Engineer: The target is a bacterial RapZ C-terminal domain-containing protein: MSNTSSENNSPLCLRVFSFSYLSGMPHDDTEHGGGFVFDCRCLPNPGREERFFRKTGQDKEVVEFLEKCPKVEKFFQASLSLIQQAVSNYQEREFNHLMIAFGCTGGQHRSVYMAERVAKVLRNQEINVIVCHRECERWPK

The starting design is an 85-residue minibinder: MKERVLTPEQMQEIKEATKKSVLELLEEGLSDGEILEIQAYPSSAFAKKVLKEAGRPEDSDEADNIFDSLQEAVFQAIEEYKKNQ

Folding the sequences together gives this model.
Amino acid sequence: MSNTSSENNSPLCLRVFSFSYLSGMPHDDTEHGGGFVFDCRCLPNPGREERFFRKTGQDKEVVEFLEKCPKVEKFFQASLSLIQQAVSNYQEREFNHLMIAFGCTGGQHRSVYMAERVAKVLRNQEINVIVCHRECERWPK
Amino acid sequence: MKERVLTPEQMQEIKEATKKSVLELLEEGLSDGEILEIQAYPSSAFAKKVLKEAGRPEDSDEADNIFDSLQEAVFQAIEEYKKNQ
Repeated sequence: MSNTSSENNSPLCLRVFSFSYLSGMPHDDTEHGGGFVFDCRCLPNPGREERFFRKTGQDKEVVEFLEKCPKVEKFFQASLSLIQQAVSNYQEREFNHLMIAFGCTGGQHRSVYMAERVAKVLRNQEINVIVCHRECERWPK
Repeated sequence: MKERVLTPEQMQEIKEATKKSVLELLEEGLSDGEILEIQAYPSSAFAKKVLKEAGRPEDSDEADNIFDSLQEAVFQAIEEYKKNQ
């Protein structure tokens, strides 16, 4: 088996965003200019609950709430299936970049949860993933 | 389909009041995060109160929609303020 730098430079990098629809979708400036945008606004919204106002989709309490929602789980599994198919196809085509974006109203809970969970699964599959929570400087502290 | 608990005119009036409150906080120097937190409390309470007075479930898609509309007003006021700086 060849251990050349081409294996180390087989360099598909996923960029996974969370964003607020009120601030607009992220733009992919890479050569291929493609990917997925998933609208999470149809999912149950933890952000209206006082206990979560200062929490994000990175916080355990929010994660546990969303994990228990069947609609959220179904949405996650469907989006993951599409993403994994695209990753395999991009690797075969030797494309270097794939953008995945999850949006919700505030960019704080649902989209953040989805981005983190997808990134975790793909990193466990040894895919290079960069996560950008675009609204993070706006999150309540 | 369902009767709205707020008319479009009533919703717009509350959104304008929300924007006014946000602009005052921005002029006082509060950060986006502080404003979002401060506004989340009255927005959530208002959505619950409106549904309760209408005899409808307080934890519902209708409450979420009202809350999201108020969040929209908060974001719009912040973005408008930043464009004018």

How does it sit?

Analyst: The structures and outcomes here are all computed, not measured. The binder's second helix lies against target Glu50, Phe53 and Arg54, and its third against Leu22 and Asn45. Both reach target Arg48 and Arg138. Each trial mutates the template, meaning the best design so far.

Engineer: Which way does p.Glu37Gln, in helix 2, shift affinity?

Analyst: Downward; predicted affinity drops. Binder Glu37 forms a salt bridge with target Arg54 and rests against Pro140. Glutamine keeps only the proline contact, suggesting that the charge matters.

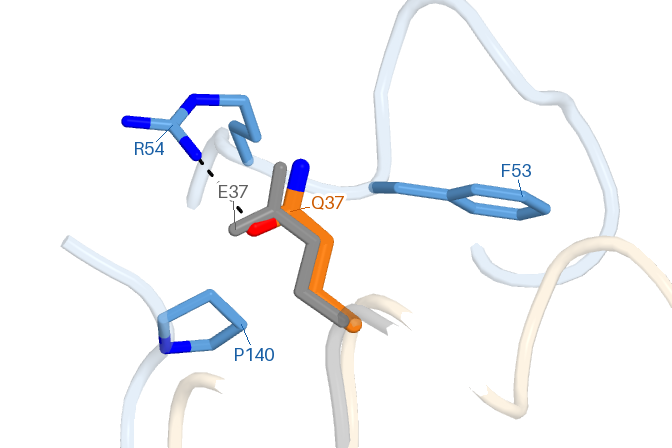
Close-up of p.Glu37Gln, with the old side chain gray, the new one orange, and target Phe53, Arg54 and Pro140 blue. Dashes in these pictures mark polar contacts in a single prediction; the text goes by what most predictions agree on, which may be fewer bonds.

Engineer: Where does p.Asp64His, in helix 3, land relative to the template?

Analyst: Below it, in the prediction. Histidine trades a salt bridge with target Arg48 for a hydrogen bond and packing. Binder Asp68 picks up a bridge to that arginine, but Ser44, Glu58 and Asp59 lose polar links to it, apparently a poor exchange.

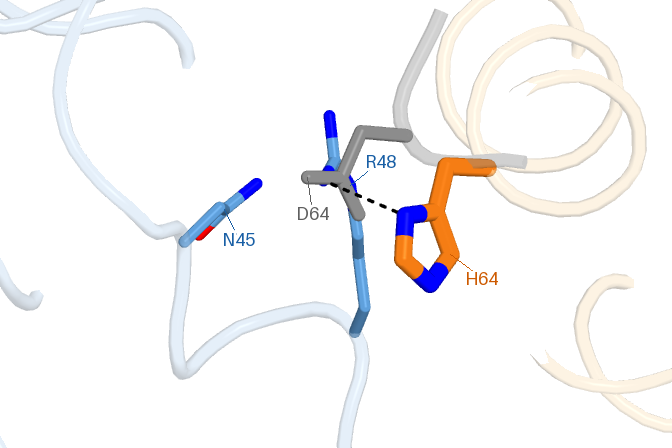
The p.Asp64His site with target Asn45 and Arg48.

Engineer: Is p.Ala40Trp, in helix 2, an improvement?

Analyst: No, it's a large predicted step backward. Binder Ala40 nestles against target Phe53, and with tryptophan no reliable binding arrangement emerges. There is probably too little room for the rings.

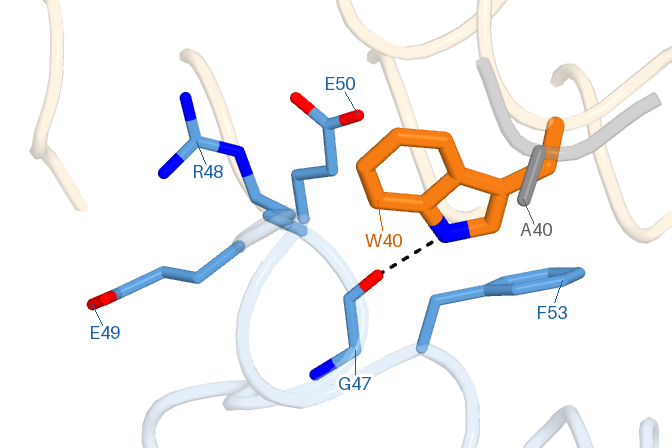
The p.Ala40Trp site with target Gly47, Arg48, Glu50 and Phe53.

Engineer: How does affinity move with p.Tyr41Leu, next door?

Analyst: It is expected to fall. Leucine still touches target Glu50 and Phe53, as tyrosine does, though binder Ala63 loses contact with target Arg48. Tyrosine's flat ring may fit this surface better than a branched chain.

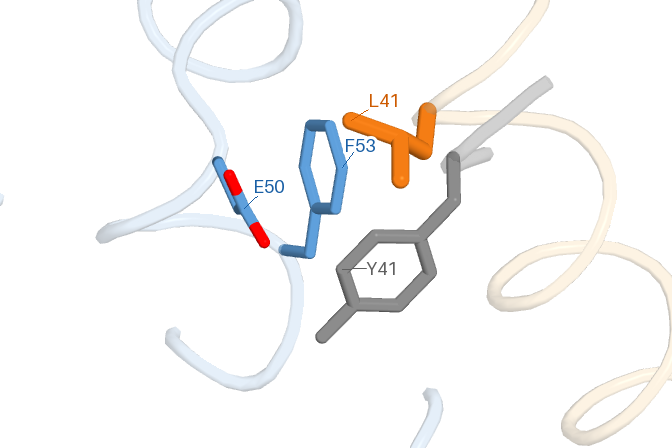
The p.Tyr41Leu site with target Glu50 and Phe53.

Engineer: Where does p.Asp68Tyr, in helix 3, rank?

Analyst: Below the template, as modelled. Tyrosine retains the hydrogen bond to target Asn45 and adds packing against Thr105, but binder Ser44, Glu58 and Ala63 lose contacts with target Arg48. Replacing the compact acid may unsettle the surrounding fit.

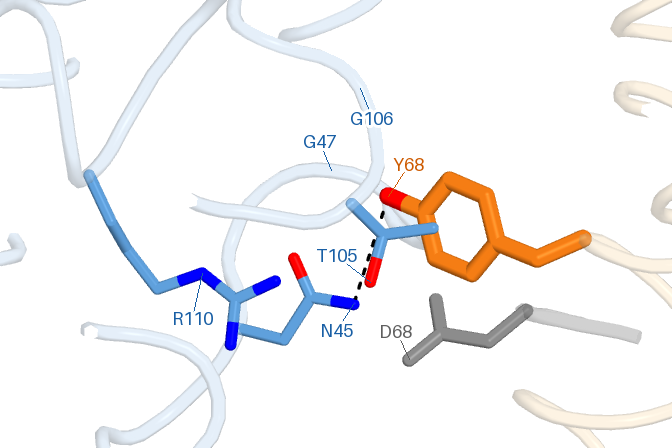
The p.Asp68Tyr site with target Asn45, Thr105 and Arg110.

Engineer: Does p.Tyr41Trp improve on the template?

Analyst: No, predicted binding weakens. Tryptophan meets the same target residues as tyrosine, Glu50 and Phe53, so the contacts alone don't explain the loss.

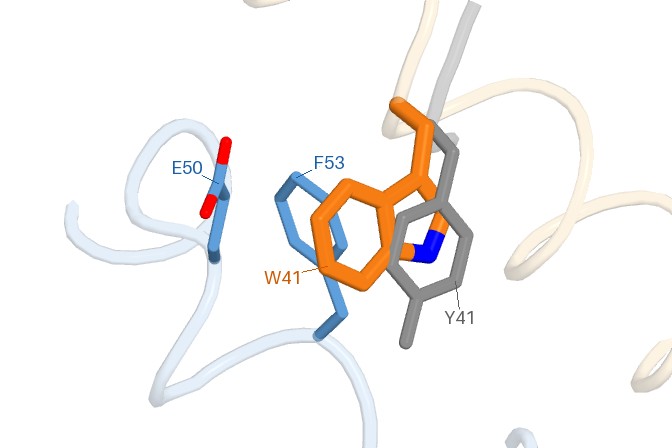
The p.Tyr41Trp site with target Glu50 and Phe53.

Engineer: In which direction does p.Asp32Pro, in helix 2, take affinity?

Analyst: Downward, by the prediction. Binder Asp32 lies against target Arg138 and pairs with its charge, whereas proline only grazes it. The missing salt bridge is a likely cause, and proline may also disturb the helix.

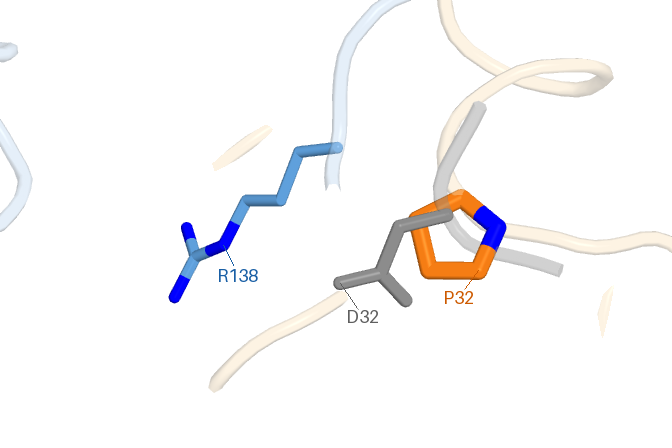
The p.Asp32Pro site with target Arg138.

Engineer: Where does p.Ala40Tyr land?

Analyst: Far below the template in predicted binding. Alanine's contact with target Phe53 gives way to a complex that can't be modelled with confidence. As with tryptophan, crowding is plausible.

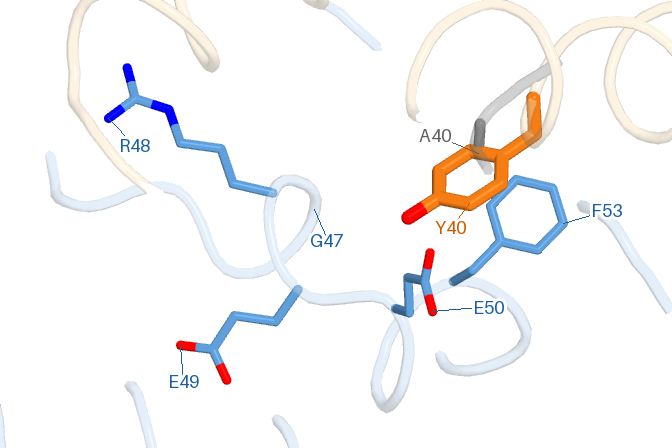
The p.Ala40Tyr site with target Gly47, Arg48, Glu50 and Phe53.

Engineer: Is p.Tyr41Ser an improvement?

Analyst: No, it's a large computed setback, and the binder's placement becomes uncertain. Serine is probably too small to cover target Glu50 and Phe53. Leucine and tryptophan preserve that packing and cost less.

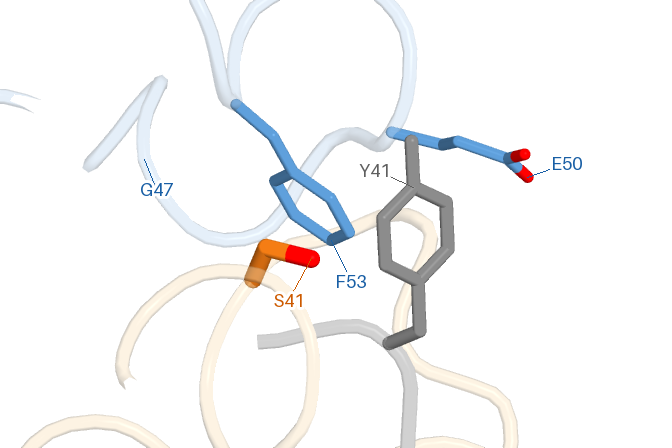
The p.Tyr41Ser variant laid onto the template's pose, with target Gly47, Glu50 and Phe53.

Engineer: Which way does p.Ser60Glu, in helix 3, shift affinity?

Analyst: Upward; predicted affinity rises. Serine hardly reaches target Arg48, while the longer, negatively charged glutamate forms a salt bridge with it. That seems to outweigh the links to Arg48 lost by binder loop residues Glu58 and Asp59. The template now carries Glu60.

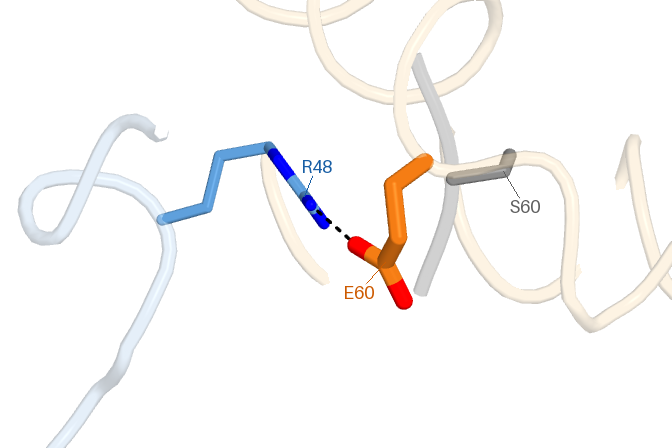
The p.Ser60Glu site with target Arg48.

Engineer: Where does p.Phe75Trp, farther along helix 3, stand against this template?

Analyst: Far above it, as predicted. Tryptophan keeps phenylalanine's contacts with target Ser20, Leu22, Gly106 and Arg138 and extends to Glu135, so it probably fills the site more completely. Elsewhere, binder Asp61 and Asp68 gain salt bridges to target Lys71 and Arg110, respectively, and binder Asp64 settles against target Asn45. Trp75 is carried forward.

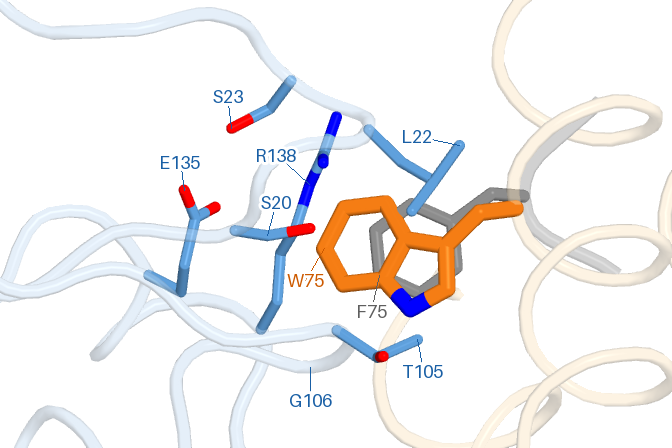
The p.Phe75Trp site with target Ser20, Leu22, Gly106, Glu135 and Arg138.

Engineer: Does p.Ala40Arg improve on that?

Analyst: No, expected binding is much weaker. Arginine keeps alanine's contact with target Phe53 and adds hydrogen bonds to its backbone and to Gln108. However, binder Asp61 loses target Lys71, and binder Asp64 loses contacts with target Asn45. Accommodating a large residue here may shift the binder.

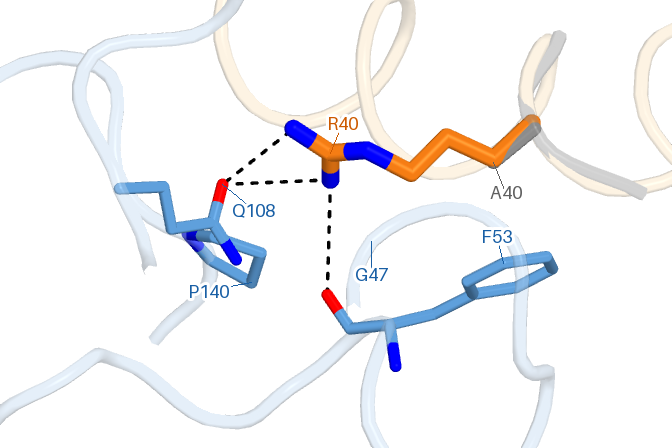
The p.Ala40Arg site with target Gly47, Phe53, Gln108 and Pro140.

Engineer: How does affinity respond to p.Glu72Gln, in helix 3?

Analyst: It is predicted to drop. Glutamate only brushes target Leu22 and Thr105 in this template, and glutamine sits more firmly against Leu22. The cost may lie farther off, where binder Asp61 and Asp64 again lose contacts with target Lys71 and Asn45.

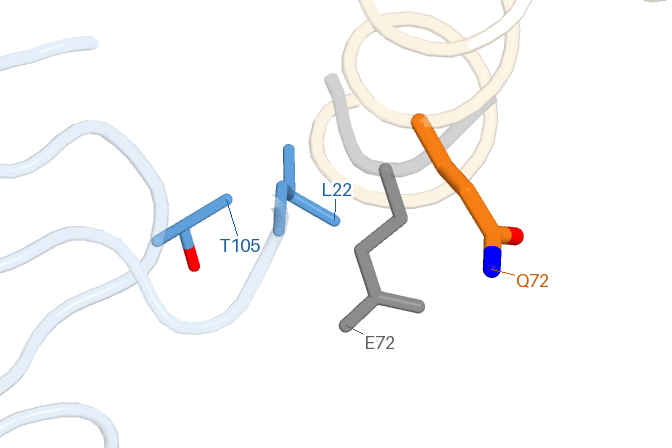
The p.Glu72Gln site with target Leu22 and Thr105.

Engineer: Where does p.Phe67Met, in the same helix, land?

Analyst: Far below the template, as computed. Phenylalanine covers target Gly47 and Arg48, while methionine keeps only Arg48, and other contacts rearrange. Glycine leaves backbone exposed, which a flat ring may cover better than a flexible chain.

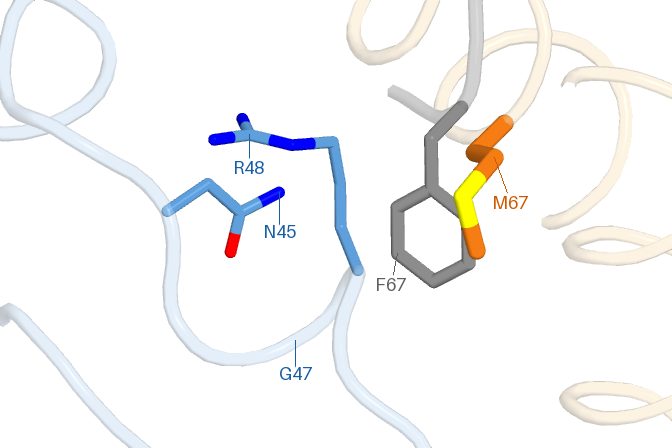
The p.Phe67Met site with target Asn45, Gly47 and Arg48.

Engineer: Is p.Asp68Ser an improvement?

Analyst: No, it's a large predicted step backward, with no dependable placement of the binder. In the template, Asp68 hydrogen-bonds to target Asn45 and bridges to Arg110. Since tyrosine also falls short here, the carboxylate seems important.

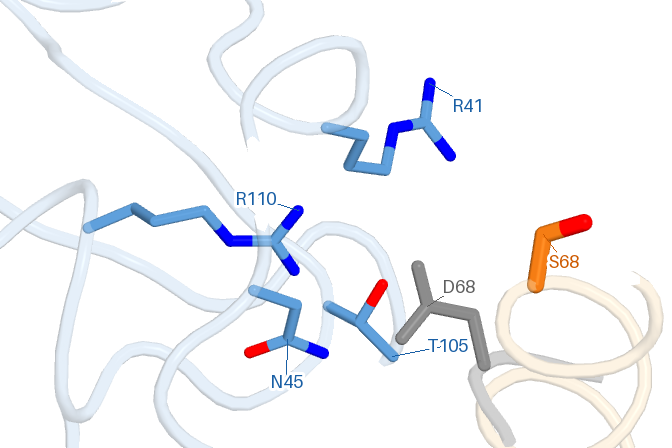
The p.Asp68Ser variant laid onto the template's pose, with target Arg41, Asn45, Thr105 and Arg110.

Engineer: Which way does p.Ala77Val, in helix 3, move affinity?

Analyst: Upward, in the model. Neither residue makes lasting contact with the target, so direct contacts don't explain it. Binder Glu79 newly touches target Ser23, perhaps because valine adjusts how the helix sits. Val77 joins the template.

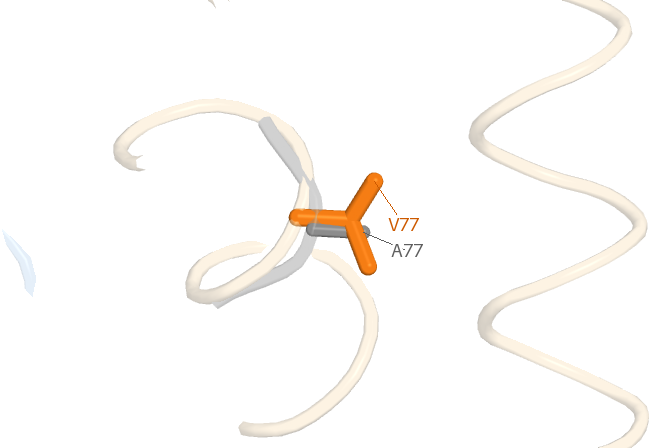
The p.Ala77Val site, with no target residue near enough to draw.

Engineer: Where does nearby p.Glu79Gln rank?

Analyst: Far below the template in predicted binding. Glutamine gives up both the salt bridge to target Arg138 and the contact with Ser23. Binder Asp61 and Asp68 lose their bridges too, and new hydrogen bonds to target Thr105 and Leu22 apparently can't compensate.

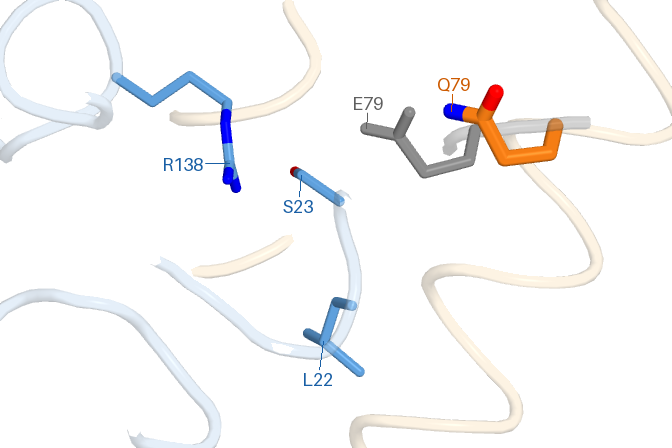
The p.Glu79Gln site with target Leu22, Ser23 and Arg138.

Engineer: Which design is best overall?

Analyst: It is p.Ser60Glu/p.Phe75Trp/p.Ala77Val, with a confidently modelled interface and far better predicted binding than the start: MKERVLTPEQMQEIKEATKKSVLELLEEGLSDGEILEIQAYPSSAFAKKVLKEAGRPEDEDEADNIFDSLQEAVWQVIEEYKKNQ

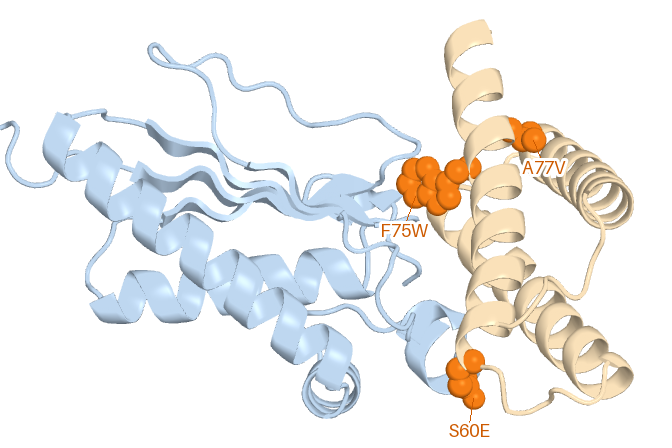
The whole final complex, with the target pale blue, the binder pale orange and the side chains of p.Ser60Glu/p.Phe75Trp/p.Ala77Val as orange spheres.

Engineer: What does this target want from a binder?

Analyst: The predictions favor acids facing its arginines: binder Asp32 and Glu79 at target Arg138, Glu37 at target Arg54, Glu60 and Asp64 at target Arg48, and Asp68 at target Arg110. They also favor well-matched rings: binder Trp75 between target Leu22 and Arg138, Phe67 over target Gly47, and Tyr41 against target Phe53. Binder position 40 does best as a small alanine, 72 as glutamate, and 77, off the interface, as valine.

They argue against neutralizing those acids, even with similarly shaped glutamine, adding bulk at 40, or replacing the rings at 41 and 67. An added local contact can come with losses elsewhere, so judge each mutation across the whole interface.